Mutational analysis of a nanobody designed against T cell receptor alpha variable 25

The target was human T cell receptor alpha variable 25, with the sequence: QQVMQIPQYQHVQEGEDFTTYCNSSTTLSNIQWYKQRPGGHPVFLIQLVKSGEVKKQKRLTFQFGEAKKNSSLHITATQTTDVGTYFCAG

The starting nanobody, numbered sequentially along its chain, was: DVQLVESGGGLVQAGGSLRLSCAASGFTSNIGVMYWGRQAPGKGREWVSGIILASGYTAYASSVKGRFTISRDNAKNTLYLQMNNLKPEDTALYYCVKEVVEFDDDGDDQEVYNYWGQGTQVTVSS

Predicted starting complex, target first:
Amino acid sequence: QQVMQIPQYQHVQEGEDFTTYCNSSTTLSNIQWYKQRPGGHPVFLIQLVKSGEVKKQKRLTFQFGEAKKNSSLHITATQTTDVGTYFCAG
Amino acid sequence: DVQLVESGGGLVQAGGSLRLSCAASGFTSNIGVMYWGRQAPGKGREWVSGIILASGYTAYASSVKGRFTISRDNAKNTLYLQMNNLKPEDTALYYCVKEVVEFDDDGDDQEVYNYWGQGTQVTVSS
Repeated sequence: QQVMQIPQYQHVQEGEDFTTYCNSSTTLSNIQWYKQRPGGHPVFLIQLVKSGEVKKQKRLTFQFGEAKKNSSLHITATQTTDVGTYFCAG
Repeated sequence: DVQLVESGGGLVQAGGSLRLSCAASGFTSNIGVMYWGRQAPGKGREWVSGIILASGYTAYASSVKGRFTISRDNAKNTLYLQMNNLKPEDTALYYCVKEVVEFDDDGDDQEVYNYWGQGTQVTVSS
């Protein structure tokens, strides 16, 4: 299993879109995303399993790469409640 | 049935150590997070330390980092919190929480549940 931590963003202008990525050296059977707000514990967001899978959760869009070696998280119209560190695990 | 049972609390002098255990039963999923929280008398709940089950990634509240260590024994399905260099301000009811994630047949929809233990009391005297 690989844990690919994404840098915490703290200076995103409200209303702008934000995209971040996770990469793996190996093909993953699945990938999960988690979020940790400042001062809080990690919380599960979503799991992706299928090649090229896209799942949406309100303003968040998650994609699993066709080769199952990377994944993206896109946040539309960012809000202050989106601040935190986003993690993937697979 | 899903159960979380904490143990290992007690009275200890400042500078001492305790190891808390959280025995989990009735869970079939290894997705999500397990964590320790605490509640001091007359105060709100405070997150302490957590672990992402799929990866083993651990995280700590700043107030306990370097003093507390979270770990898990998969064979015993037990979460641990090793607490060193305890301070009077660590006095609290310590409880564990398990996030359980369930998916529909296709894996498209998910339900996330949190299960709480009853807690174990830690009292640190000066």

All structures and binding effects described here were computed, and none was measured.

The first trial combined S to L at position 55, D to S at position 108 and V to M at position 112, and gave a predicted gain in affinity. In CDR2, S55 had only grazed target A89, whereas L55 packed against target M4, F87 and A89. In CDR3, S108 removed a negative charge close to target E53, and M112 settled against target F44, which valine had scarcely reached. Binder Y57 also gained a hydrogen bond to target Q36. Better nonpolar packing and reduced repulsion were both plausible causes, but could not be separated. This variant became the incumbent.

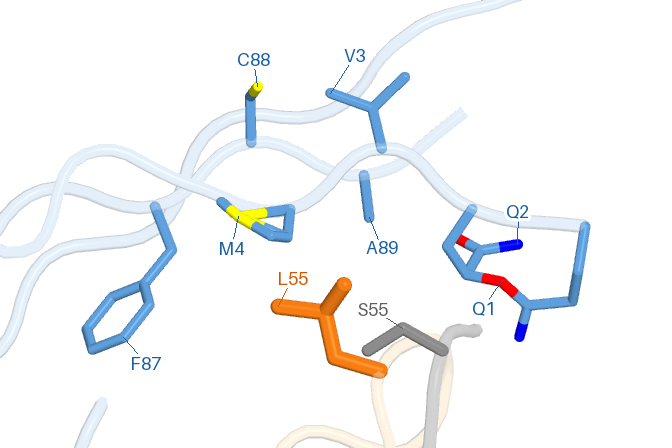
S to L at position 55 near target M4, F87 and A89, with the old side chain gray, the new one orange and target residues blue. Each close-up shows one of several predicted models, with close polar atoms joined by dashes; some don't hold up in repeat predictions, and the text doesn't count them.

Relative to the incumbent, I to L at position 31, A to V at position 54 and A to P at position 59 made a far poorer predicted binder. In CDR1, L31 kept isoleucine's contact with target Q32 but lost target F44. In CDR2, V54 gained packing on target Y34 and P59 on target Q36, yet binder L55 lost target F87 and binder Y57 lost target P42. The new contacts may have displaced more useful ones.

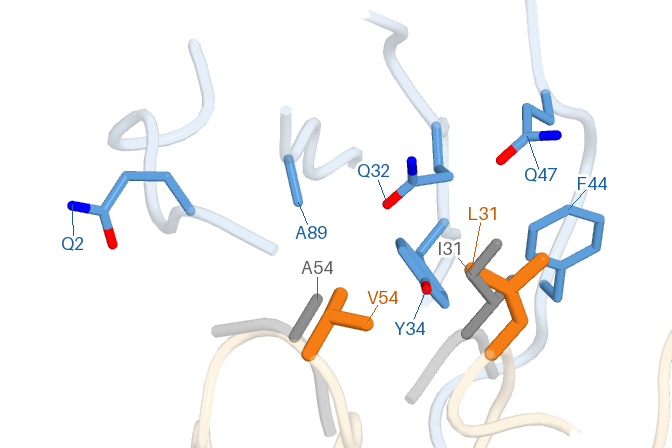
I to L at position 31 and A to V at position 54, with target Q32, Y34, F44 and A89.

According to the structural model, I to S at position 31, G to N at position 32 and G to A at position 107 decreased binding. S31 lost isoleucine's packing on target Q32 and F44. N32 hydrogen-bonded to and packed on target Y34, which glycine had bound through its backbone, while A107 gave up a backbone hydrogen bond to target K55. Either loss could have contributed.

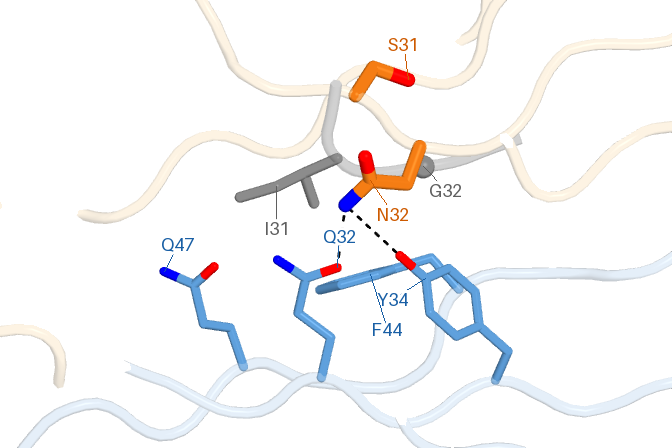
G to N at position 32 and I to S at position 31, with target Q32, Y34 and F44.

Changing I to F at position 52 pushed predicted binding sharply downward. This CDR2 isoleucine had packed against target Y34, P42 and F87, and the variant could not be placed reliably on the target. A rigid aromatic ring was probably too bulky for the space among those residues.

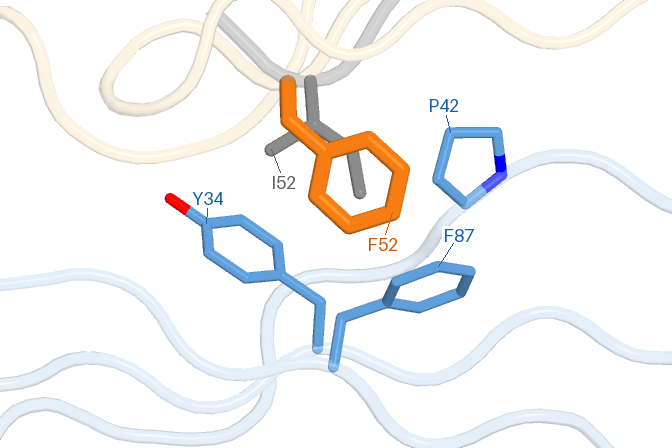
I to F at position 52, with target Y34, P42 and F87.

After L to R at position 55, the binder was expected to hold the target much more loosely than the incumbent did. Arginine hydrogen-bonded to the backbone of target C88 and still packed on A89, but lost target M4 and F87. Nearby, binder Y57 lost its contacts with target Q36 and P42. One hydrogen bond apparently could not compensate for placing a charge on this largely nonpolar patch.

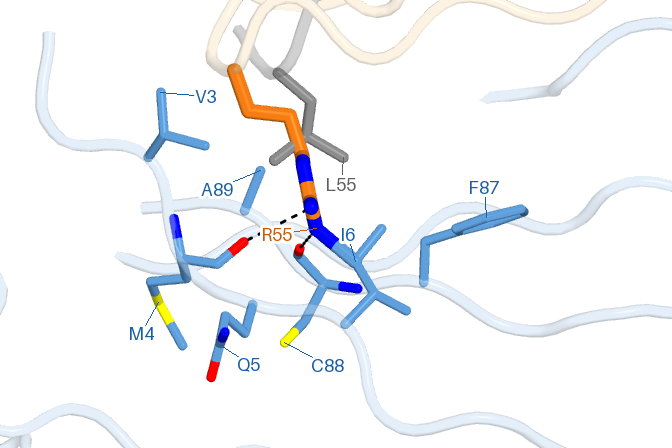
L to R at position 55, with target M4, F87, C88 and A89.

In silico, the affinity of the variant with A to R at position 59, V to T at position 101 and F to W at position 103 declined steeply. The original residues had packed on target P42, F44 and Q47, respectively, and the variant had no dependable binding geometry. Added bulk at 59 or 103, or a hydroxyl beside target F44, might have been responsible.

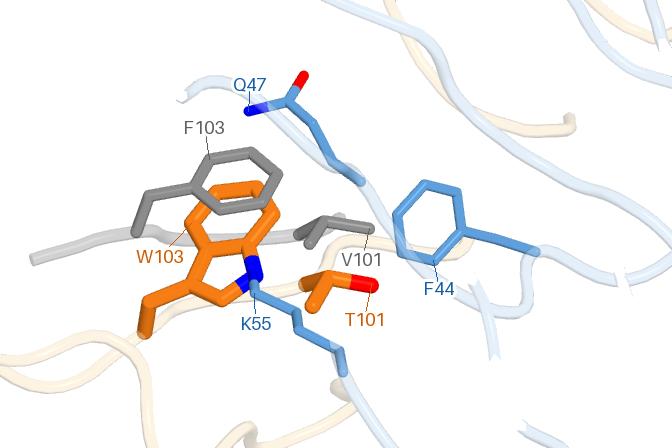
F to W at position 103 and V to T at position 101, overlaid on the incumbent's pose near target F44, Q47 and K55.

The variant with Y to F at position 57 showed a predicted loss of affinity. The ring still packed on target P42 and F87, but without the hydroxyl the hydrogen bond to target Q36 disappeared. Although binder L55 gained contact with target V3, the result suggested that tyrosine contributed through its polar tip.

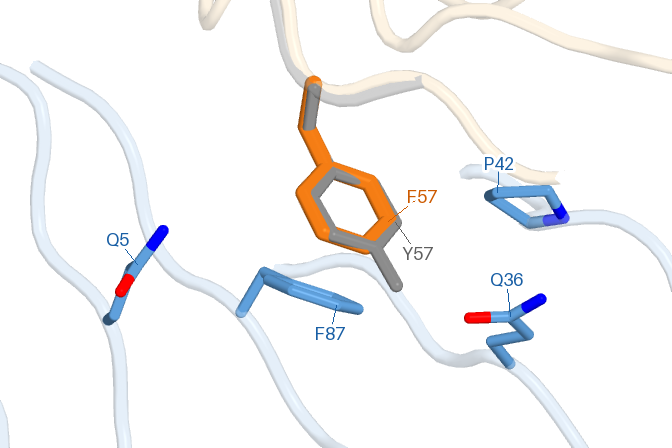
Y to F at position 57, with target Q36, P42 and F87.

Compared with the incumbent, A to D at position 54, D to F at position 106 and S to E at position 108 produced a much poorer binder in the model. D54 pressed a carboxylate against nonpolar target A89, which alanine had only brushed. F106 and E108 remained, like their predecessors, at the fringes of target K50 and K55, respectively. The cost of stripping water from D54 was one possible cause, and renewed negative charge at 108 another.

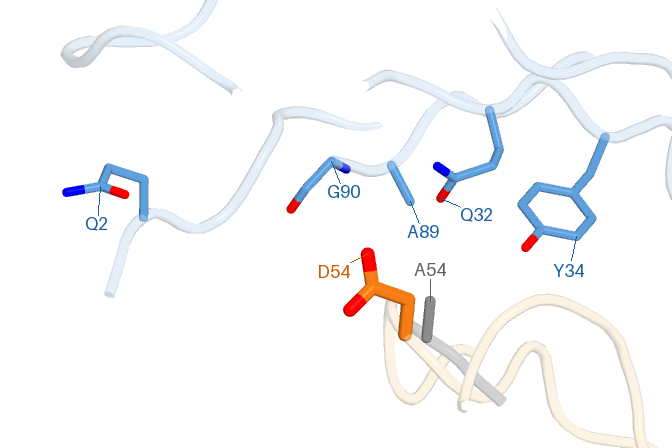
A to D at position 54, with target Q2, Q32, Y34 and A89.

The structural model indicated that G to D at position 56 left binding essentially unaffected. Neither residue made lasting contact with the target, so the charge presumably stayed in solvent. Binder L55 gained packing on target V3, and binder Y57 on target Q5, without evident benefit. The incumbent was retained.

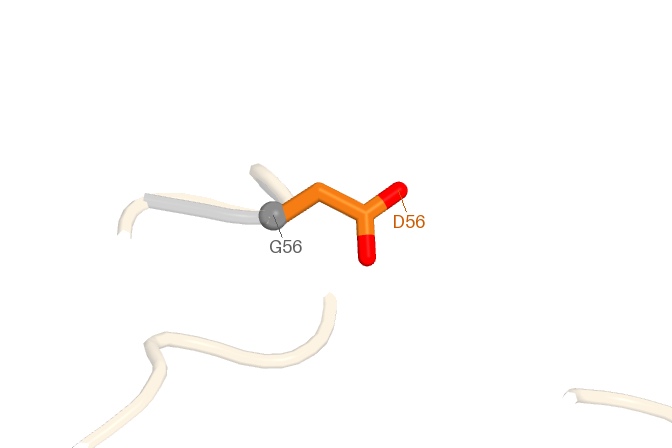
G to D at position 56, with no target residue close enough to be drawn.

Together, G to T at position 32, D to S at position 106 and S to L at position 108 drove computed binding far downward. T32 lost glycine's backbone hydrogen bond to target Y34, S106 lost a marginal contact with target K50, and L108 still only skimmed target K55. Binder E99 and Q110 also stopped packing on target F44 and I46, respectively, suggesting a wider disturbance of CDR3.

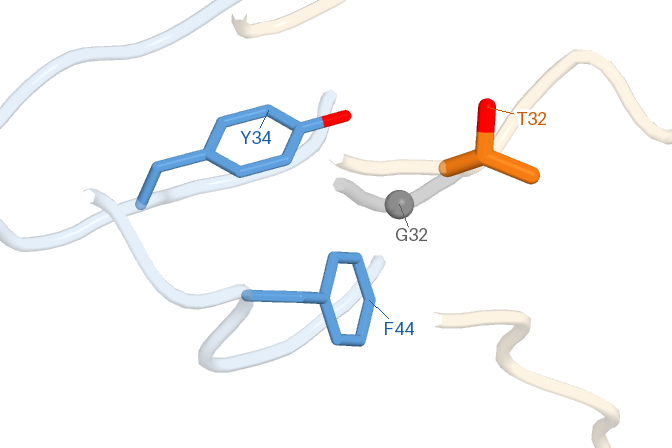
G to T at position 32, with target Y34 and F44.

With L to S at position 55, G to D at position 107 and S to D at position 108, the modelled binder held the target far more loosely than the incumbent. S55 surrendered leucine's packing on target M4, F87 and A89. D107 kept the backbone hydrogen bond to target K55, but D108 made no stable contact. Hydrogen bonds from binder G32 to target Y34 and from framework W47 to target G39 also vanished. Two of these mutations restored starting residues, consistent with their earlier replacement having helped, although D107 confounded the comparison.

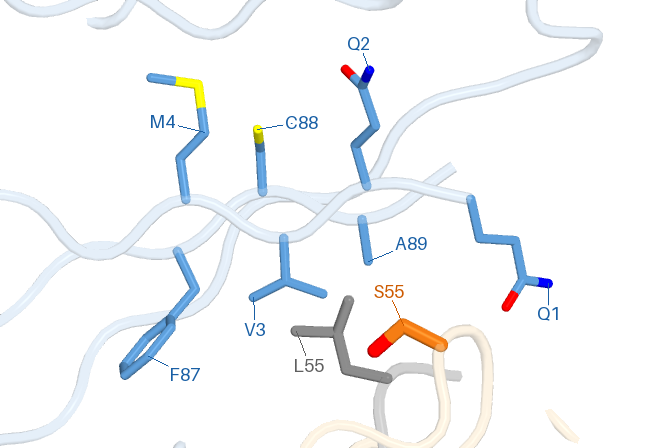
L to S at position 55, with target M4, F87 and A89.

For the variant with I to K at position 52, Y to F at position 57 and Q to Y at position 110, computed affinity fell far below the incumbent's. No credible complex emerged. Lysine put a charge where isoleucine had met target Y34, P42 and F87, and F57 lacked the hydroxyl that had bound target Q36. Y110 replaced a CDR3 glutamine that had packed on target I46 and hydrogen-bonded to the backbone of target L45 and Q47. Only the mutation at 57 had been tested alone, and its milder effect implicated the others as well.

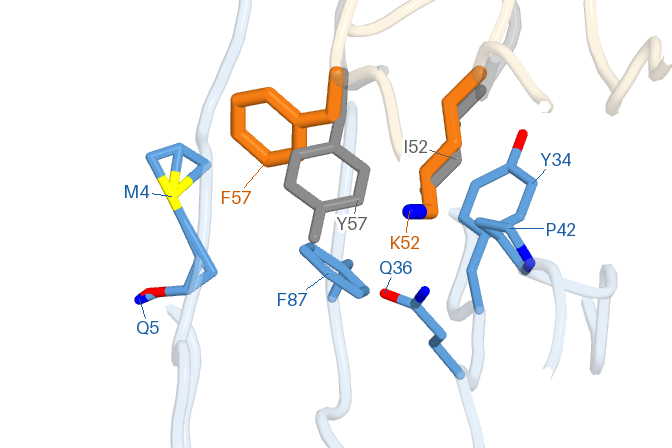
I to K at position 52 and Y to F at position 57, overlaid on the incumbent's pose near target Y34, Q36, P42 and F87.

The single mutation I to S at position 52 brought a large predicted loss of affinity. Again the binder's placement was uncertain. Serine was presumably too small and polar to replace isoleucine's packing on target Y34, P42 and F87. Taken with the phenylalanine and lysine variants, this suggested a need for both nonpolar character and a particular size.

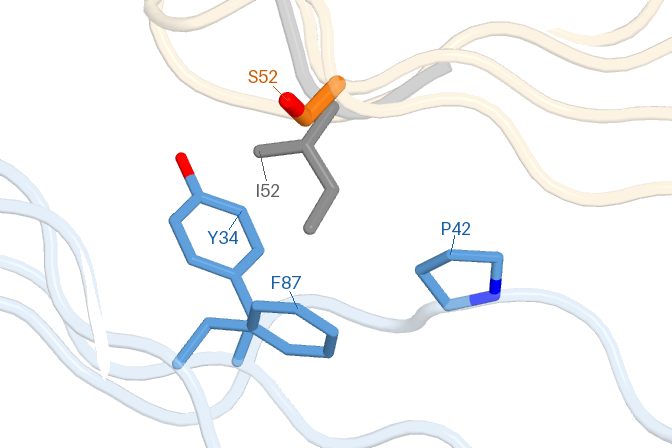
I to S at position 52, overlaid on the incumbent's pose near target Y34, P42 and F87.

Relative to the incumbent, E to F at position 99 made the nanobody a far poorer predicted binder. This CDR3 glutamate had packed on target V43 and F44 and hydrogen-bonded to the backbone of F44. Phenylalanine packed on target H41 instead, and binder M112 also lost F44. The target's strand backbone seemed to need a polar partner, a role the ring could not fill.

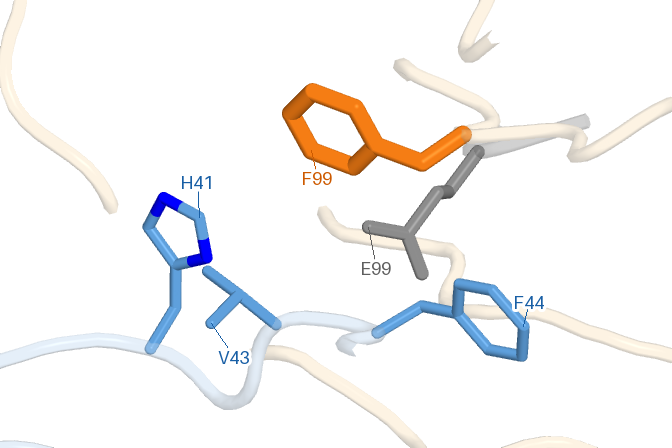
E to F at position 99, with target H41, V43 and F44.

According to the model, Y to V at position 35 increased binding. Both residues at this CDR1 position packed on target H41, and binder L55 gained target V3. That gain had appeared before without benefit, so the contacts did not explain the improvement. The smaller side chain may have accommodated the target loop more easily. This variant became the incumbent.

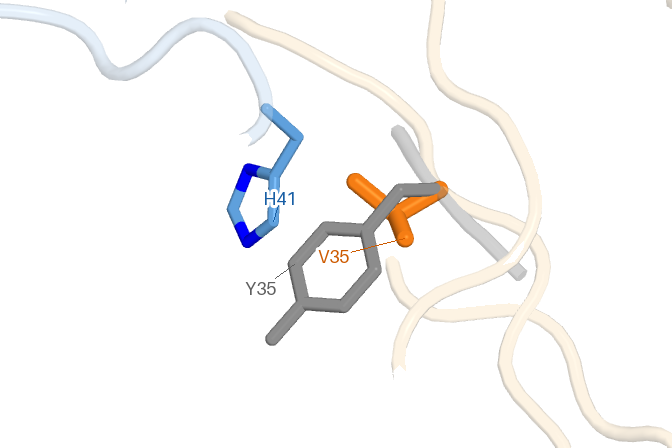
Y to V at position 35, with target H41.

In this new background, L to R at position 55 pushed predicted binding steeply downward. Arginine again hydrogen-bonded to the backbone of target C88, and this time kept leucine's packing on target F87 and A89 while losing V3. Loss of F87 therefore could not explain both arginine results, and the cost of partly burying a charge was the likelier common cause.

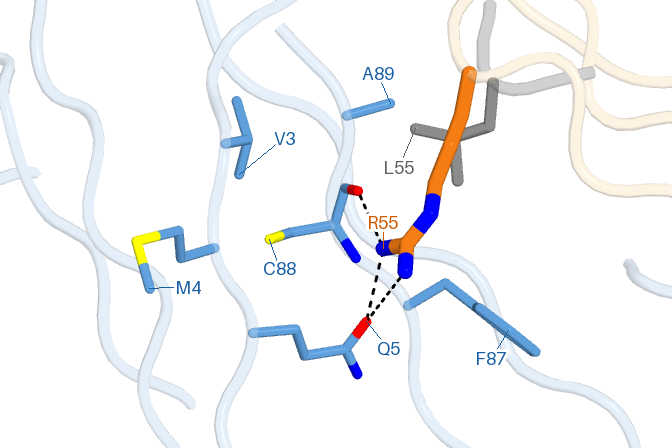
L to R at position 55, with target V3, F87, C88 and A89.

After L to S at position 55, F to Y at position 103 and G to D at position 107, the binder was predicted to hold on much more loosely than the incumbent. S55 lost target V3 and F87 and scarcely reached A89. Y103 exchanged packing on target Q47 for a hydrogen bond to its backbone, and D107 lost the backbone hydrogen bond to target K55. The result fitted a preference for leucine at 55 without isolating it.

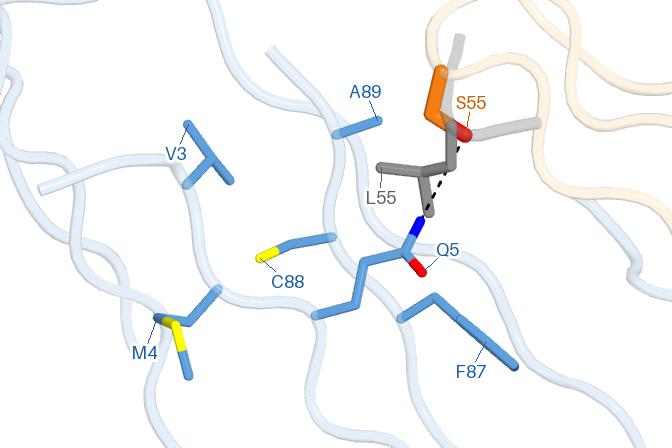
L to S at position 55, with target V3, F87 and A89.

The best design overall carried Y to V at position 35, S to L at position 55, D to S at position 108 and V to M at position 112. Its interface was modelled with confidence, and its predicted binding was far better than that of the starting nanobody.

Its sequence was: DVQLVESGGGLVQAGGSLRLSCAASGFTSNIGVMVWGRQAPGKGREWVSGIILALGYTAYASSVKGRFTISRDNAKNTLYLQMNNLKPEDTALYYCVKEVVEFDDDGSDQEMYNYWGQGTQVTVSS

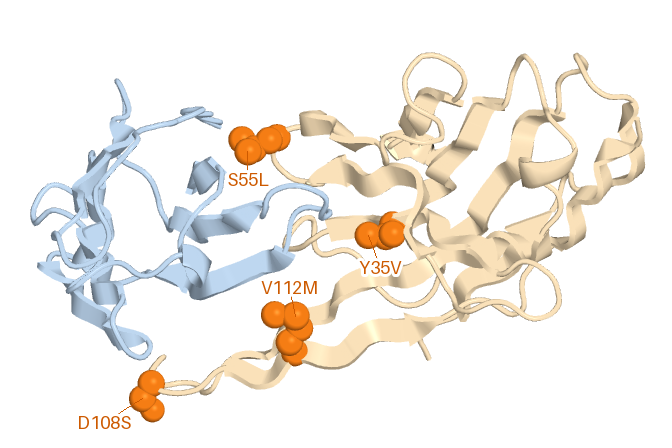
The final complex, with the target pale blue, the binder pale orange and the side chains that differ from the start as orange spheres.

The predictions favored a closely fitted nonpolar core supported by specific hydrogen bonds. In CDR2, this meant isoleucine at 52 against target Y34, P42 and F87, leucine at 55 against target V3, F87 and A89, and tyrosine at 57 to reach target Q36. Target F44 was best served by hydrophobic residues at binder positions 31, 101 and 112, with binder E99 bonding to its backbone and binder Q110 to that of target L45. Valine was preferred to tyrosine at 35, beside framework W47 on the target's G39 to H41 loop.

The predictions disfavored enlarging or shrinking binder I52, placing arginine at 55, and removing the hydrogen-bonding groups at 57 or 99. Less certainly, since the evidence came from combined mutations, they favored keeping glycine at 32 and 107 and small residues at 54 and 59, and avoiding serine at 55 and acidic residues at 54 and 108. Charge was tolerated at 56, which lay clear of the target.